# A helical minibinder against bacterial peptidyl-prolyl cis-trans isomerase C

The binding site on bacterial peptidyl-prolyl cis-trans isomerase C posed a problem of mixed chemistry. Methionine, valine, phenylalanine and proline offered nonpolar surface, while lysine, arginine and glutamine surrounded it with groups that are costly to remove from water. A binder had to cover the former while leaving the latter solvated or paired.

Target sequence: MPKAMARHILVKTEAEAAQLKKRIANGEAFDVLAKKYSTCPSGKKGGDLGEVRPGQMVRSIDLVIFKKPLREVHGPVKSQFGYHLVQVFYRD

Starting minibinder, 76 residues: SEEEENEAFAYLQFIGRQFLRALREATSLDELERLFRLAMGDIELVMRLSEKQRRALRRMARQVRRVFRAQRRRLQ

Here is the predicted structure of the unmutated complex.
Amino acid sequence: MPKAMARHILVKTEAEAAQLKKRIANGEAFDVLAKKYSTCPSGKKGGDLGEVRPGQMVRSIDLVIFKKPLREVHGPVKSQFGYHLVQVFYRD
Amino acid sequence: SEEEENEAFAYLQFIGRQFLRALREATSLDELERLFRLAMGDIELVMRLSEKQRRALRRMARQVRRVFRAQRRRLQ
């Protein structure tokens, strides 16, 4: 099965996610912002999801993790839990 | 849809160990209560799904409550 290494930030609103994306683009550290603002428990570890396999995330996030360009910050991506910013470091 | 519900449940199973770890590692009552509300909110969101997933979600909720109460005692 394919696998990827990724991190994310989950927030409640699209506006929050878009603001954080701009701050990251302007040089603020993704992991610092994840620790501060993410509503996912992975936020304590800078948003690190570790190893992810297909089907472990909601479909919209799976598509980013397994199809979108590496190292870029993608999003906002909607799920039932809010809005995600996703970055993929490695993919098989 | 059923597919969306299954995907949300799989995500919650994937992240559930991280919720429990975060609760056990919380260093303040404010952090602990925030993490507890987030965990229970996610469980409740997914619990609107089919009956078979509800049993697993009730077990997960009991575990989250158990860990929350234990950590709260340590921080009080």
């Amino acid at each position: 099965m394919p696998k990827a290494m990724a991190r994310h930030i989950l927030v409640k609103t699209e506006a929050e996610a878009a603001q954080l994306k701009k701050r990251i683009a302007n040089g603020e550290a993704f992991d610092v912002l994840a620790k501060k603002y993410s509503t996912c428990p992975s936020g304590k570890k800078g948003g690190d999801l570790g190893e992810v396999r297909p089907g472990q995330m909601v479909r919209s996030i799976d598509l980013v993790i397994f199809k979108k360009p590496l190292r870029e910050v993608h999003g906002p991506v909607k799920s039932q839990f809010g809005y995600h910013l996703v970055q993929v470091f490695y993919r098989d | 849809s059923e597919e969306e519900e299954n995907e949300a449940f799989a995500y919650l199973q994937f992240i559930g160990r991280q919720f429990l770890r975060a609760l056990r590692e919380a260093t303040s009552l404010d952090e602990l209560e925030r993490l507890f509300r987030l965990a229970m909110g996610d469980i409740e969101l997914v619990m609107r799904l089919s009956e078979k997933q509800r049993r697993a979600l009730r077990r997960m909720a009991r575990q989250v409550r158990r860990v929350f109460r234990a950590q709260r005692r340590r921080l009080q």

All effects on binding described here were estimated from computed structures, and only experiments could confirm them. Each mutant was made from, and compared with, the best design up to that point, called the reference.

## Contacts along the two binding helices

Asparagine in place of Asp42, on the binder's second helix, was predicted to be deleterious. The aspartate had rested against target Phe81, and the mutant could not be placed reliably on the target. Since the two side chains are similar in size, charge or hydrogen bonding may have mattered. The starting design remained the reference.

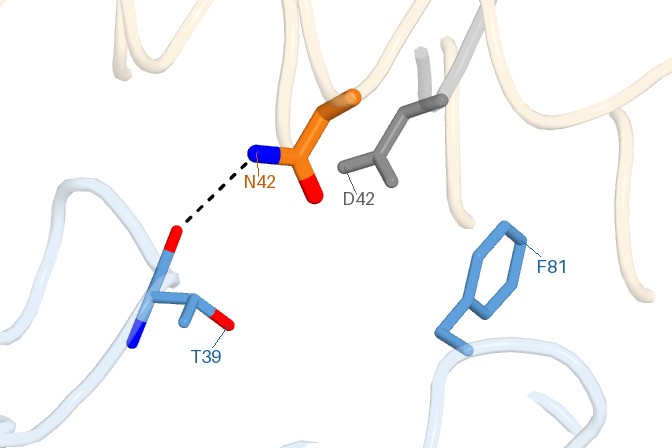
Asparagine in place of Asp42 near target Thr39 and Phe81, with the old side chain gray, the new one orange and target residues blue. Here and below, any dashes link polar atoms that lie close in one sampled model; only those that persist from model to model count as bonds in the text.

With glutamate in place of Phe19, on the first helix, the modelled interaction got much weaker. The phenyl ring had lain against target Pro41, while the mutant's binding geometry was uncertain. Aromatic faces pair well with proline rings, and a carboxylate, which prefers water, was probably a poor substitute.

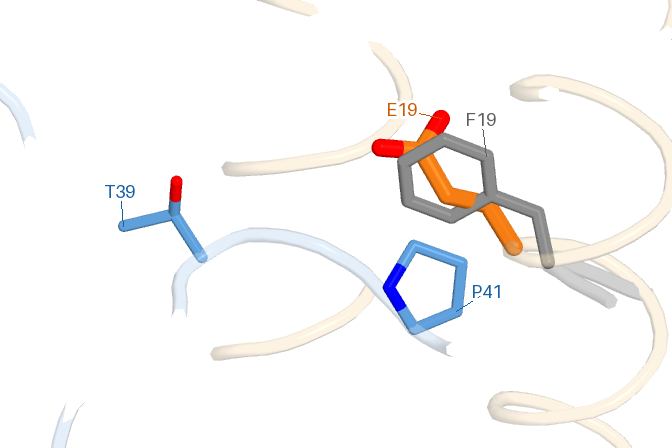
Glutamate in place of Phe19, overlaid on the reference pose beside target Thr39 and Pro41.

A double mutant carried aspartate in place of Glu7 and glutamine in place of Glu31, and was predicted to be strongly deleterious. On the first helix, Glu7 had touched target Val58 and Arg59 and hydrogen-bonded to the latter's backbone. On the second, Glu31 had formed a salt bridge with target Lys44. No dependable pose emerged, and the shorter reach, the lost charge or both could have been responsible.

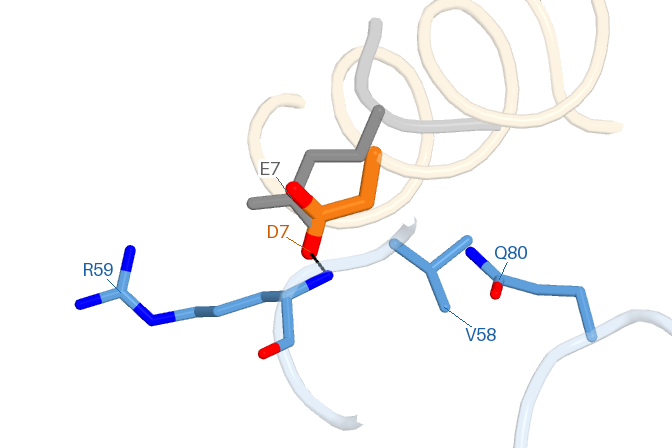
Aspartate in place of Glu7, with target Val58, Arg59 and Gln80.

Phenylalanine in place of Leu38 weakened the modelled interaction. This second-helix leucine had sat against target Thr39. A broad, rigid ring may have fitted that space less well, although the mutant complex was too uncertain to show it.

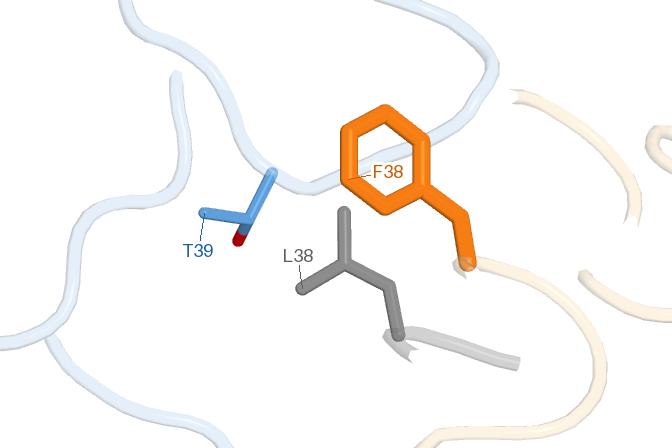
Phenylalanine in place of Leu38, beside target Thr39.

Isoleucine in place of Phe19 was predicted to be deleterious. The ring's contact with target Pro41 gave way to an unresolved arrangement. Isoleucine is nonpolar but branched and lacks a flat face, which suggested that hydrophobicity alone was insufficient here. None of the edits so far was kept.

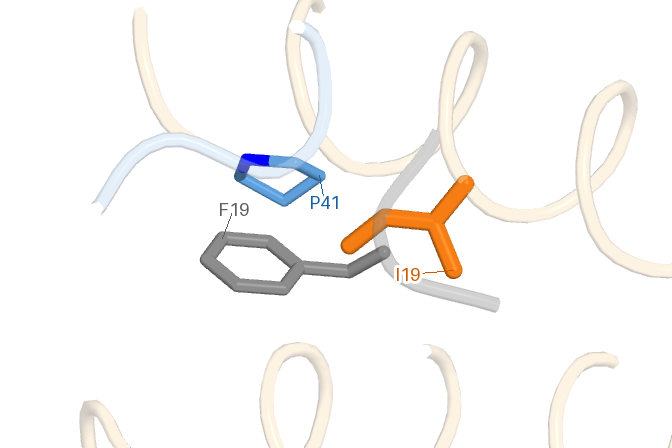
Isoleucine in place of Phe19, beside target Pro41.

## In and around the nonpolar face

Methionine in place of Leu12, on the first helix, made the modelled interaction much stronger. Neither side chain touched the target consistently, so direct contacts did not explain the gain. The more flexible methionine might have helped the binder's helices settle together. This mutant became the reference, and Met12 was carried forward.

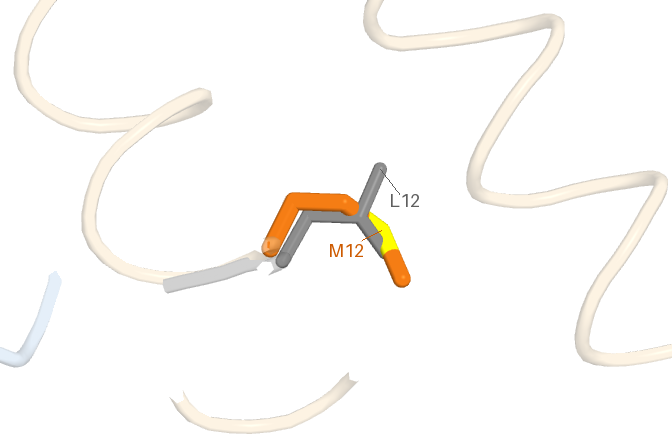
Methionine in place of Leu12, with no target residue near enough to be drawn.

For phenylalanine in place of Asp42, the prediction was strongly deleterious. The new ring kept the contact with target Phe81 and also reached target Leu10. Elsewhere, binder Gln18 left target Pro41 and hydrogen-bonded to the backbone of target Leu49, binder Leu35 met target Lys44, and binder Arg34 lost its hydrogen bond to the backbone of target Ser38. The added bulk apparently shifted the interface at a cost that the new contacts did not repay. Together with the asparagine mutant, this suggested a preference for a small, acidic side chain, and Asp42 stayed.

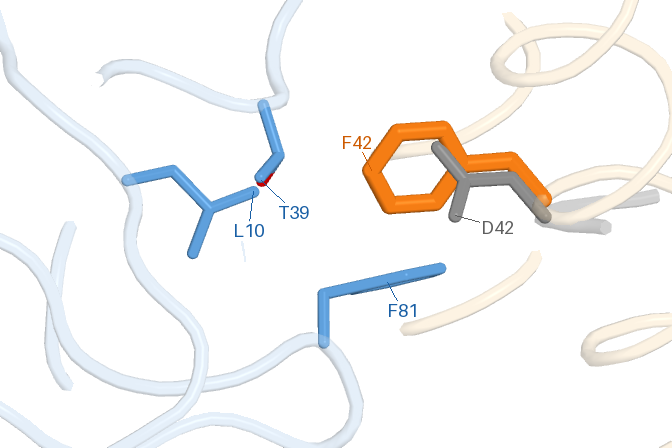
Phenylalanine in place of Asp42, with target Leu10, Thr39 and Phe81.

Tryptophan in place of Phe14, combined with glutamine in place of Glu31, left the modelled interaction much weaker. Phe14, on the first helix, had covered target Gln56 and Met57, and Glu31 had paired with target Lys44. The mutant had no trustworthy pose. Crowding by the larger indole was conceivable, but both double mutants had neutralized Glu31, so the loss could not be assigned to tryptophan.

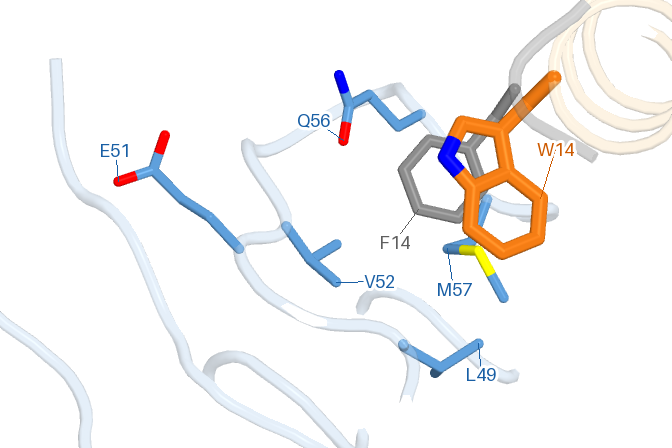
Tryptophan in place of Phe14, with target Leu49, Glu51, Val52, Gln56 and Met57.

Serine in place of Tyr11 was predicted to be highly deleterious. In the reference, this first-helix ring nestled among target Met57, Val58 and Phe81, whereas the mutant's position was poorly defined. Serine retained a hydroxyl but was presumably far too short to cover that nonpolar patch.

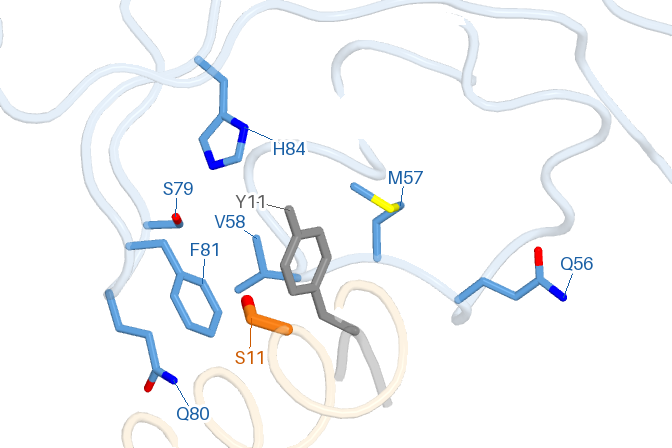
Serine in place of Tyr11, with target Gln56, Met57, Val58, Ser79, Gln80, Phe81 and His84.

When a mutant carried leucine in place of Tyr11 and glutamine in place of Arg34, the modelled interaction weakened sharply. Tyr11 had occupied the nonpolar patch, and Arg34 had reached from the second helix to the backbone of target Ser38. The new contacts could not be read with confidence. Leucine may have lacked the ring's breadth, or glutamine the reach of arginine, but the two effects were inseparable.

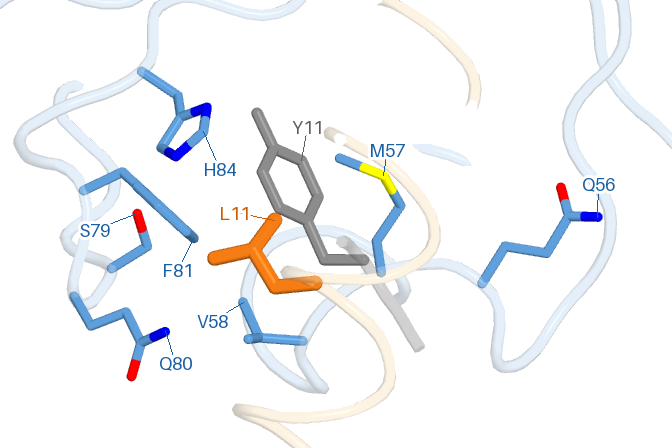
Leucine in place of Tyr11, with nearby target residues including Met57, Val58, Phe81 and His84.

Methionine in place of Phe19 had a strongly deleterious predicted effect. The ring that had met target Pro41 was gone, and no reliable complex resulted. Like the glutamate and isoleucine mutants, this pointed to a need for an aromatic face, which a flexible thioether chain could not supply.

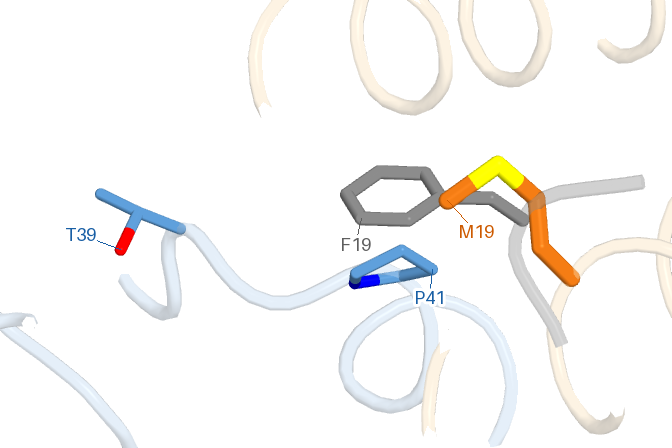
Methionine in place of Phe19, near target Thr39 and Pro41.

## The margins of the interface

With asparagine in place of Ala8, the modelled interaction became far weaker. The alanine, early in the first helix, had been tucked against target Phe81. The mutant's placement was unclear, but a larger, polar amide plausibly suited that close approach less well than a methyl group.

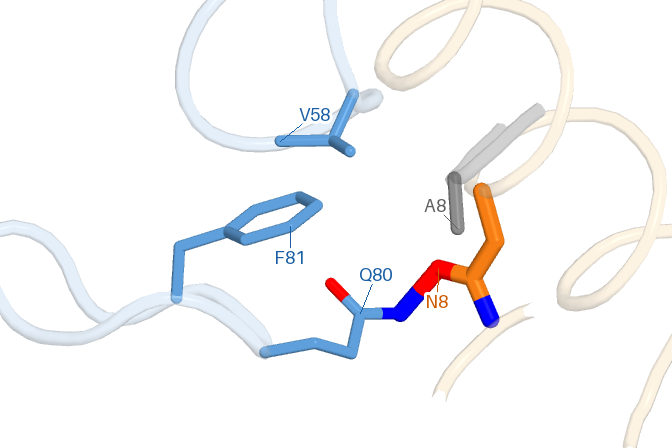
Asparagine in place of Ala8, with target Val58, Gln80 and Phe81.

Isoleucine in place of Glu7 was predicted to be very deleterious. Glutamate had both lain along target Val58 and Arg59 and hydrogen-bonded to the Arg59 backbone, and the mutant found no convincing pose. An isoleucine side chain can pack but cannot accept a hydrogen bond, so the polar tip probably mattered, though branching could also have interfered.

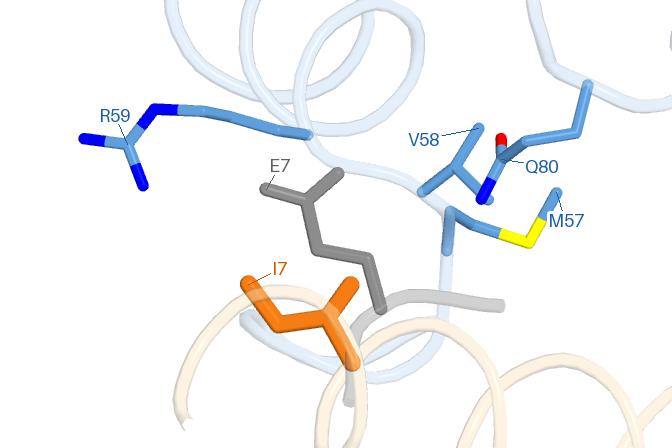
Isoleucine in place of Glu7, with target Met57, Val58, Arg59 and Gln80.

Valine in place of Glu31 greatly weakened the modelled interaction. A short, uncharged side chain could not maintain the salt bridge to target Lys44, and the resulting complex was uncertain. All three mutants that removed this charge fared much worse, consistent with an important ion pair, although only this one isolated the position and valine also favors helices less. The reference still differed from the start only by Met12.

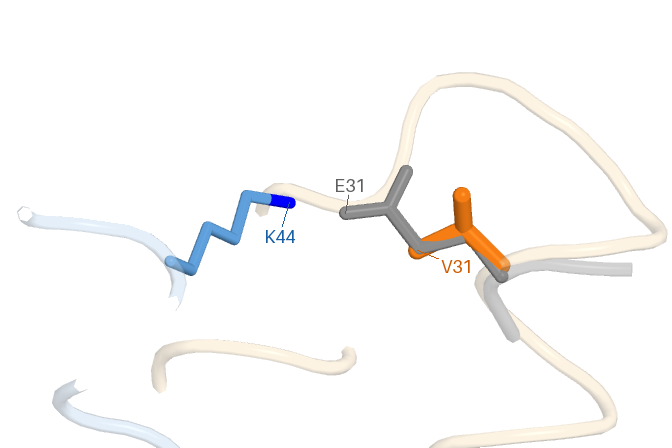
Valine in place of Glu31, overlaid on the reference pose beside target Lys44.

## The first helix and target Pro41

Aspartate in place of Asn6, together with tyrosine in place of Phe19, was predicted to be beneficial. Position 6 had no lasting target contact before or after. Tyr19 preserved the aromatic contact with target Pro41, and binder Glu7 gained a hydrogen bond to target Gln80. Aspartate may have stabilized the start of the helix, or tyrosine may have suited a partly exposed site, but neither edit could be credited alone. Both were carried into the new reference.

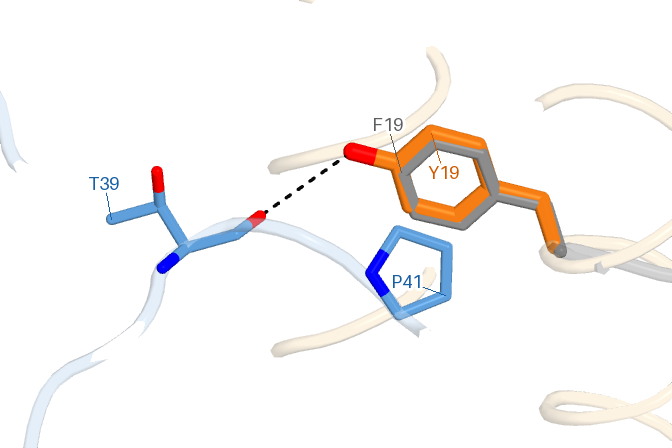
Tyrosine in place of Phe19, near target Thr39 and Pro41.

With leucine in place of Gln18, the modelled interaction got stronger. Both side chains touched target Pro41, and binder Tyr11 now also met target His84. Leucine probably gave the proline a better nonpolar partner and may have adjusted how the helix sat. The edit was kept.

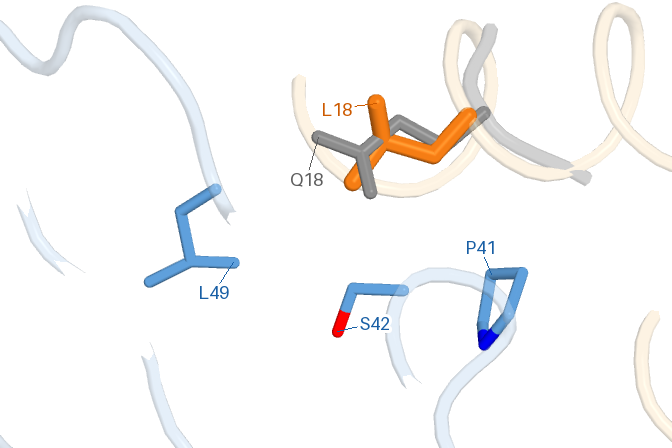
Leucine in place of Gln18, with target Pro41, Ser42 and Leu49.

## The interface as a whole

That mutant was the best design overall, combining Asp6, Met12, Leu18 and Tyr19. Its interface was predicted with confidence, and its modelled interaction was much stronger than that of the starting design.

Final sequence: SEEEEDEAFAYMQFIGRLYLRALREATSLDELERLFRLAMGDIELVMRLSEKQRRALRRMARQVRRVFRAQRRRLQ

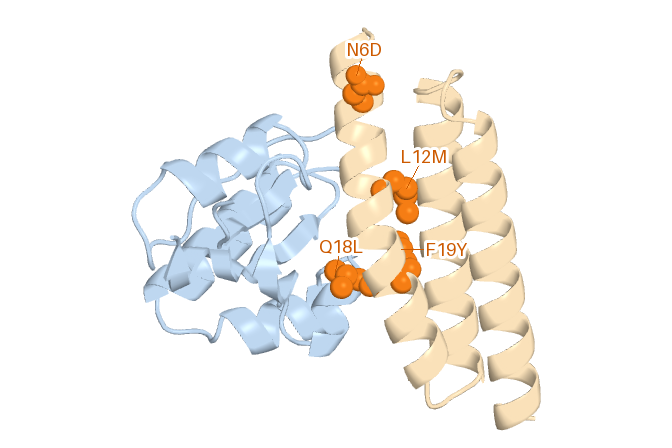
The final complex, with the target pale blue, the binder pale orange and the side chains that differ from the start as orange spheres.

The predictions favored a first helix with a largely aromatic face: Tyr11 against target Met57, Val58, Phe81 and His84, and Phe14 against target Leu49, Gln56 and Met57. Target Pro41 was best served by an aromatic ring at binder position 19, supported by nonpolar Ile15 and Leu18. From the second helix, Asp42, Leu45 and Val46 closed around target Phe81. Methionine was favored at binder position 12 despite having no steady contact with the target.

Around this core, the predictions favored glutamate at binder position 7, bonded to target Gln80 and the Arg59 backbone, and at position 31, paired with target Lys44. Binder Glu25 also paired with target Lys45, while binder Arg21 brought a like charge close to that lysine, but neither position was tested. The edits to avoid, by these estimates, were those that removed the ring at binder position 11 or 19, put a branched nonpolar residue at 7 or 31, added bulk at 8, 38 or 42, or neutralized Asp42.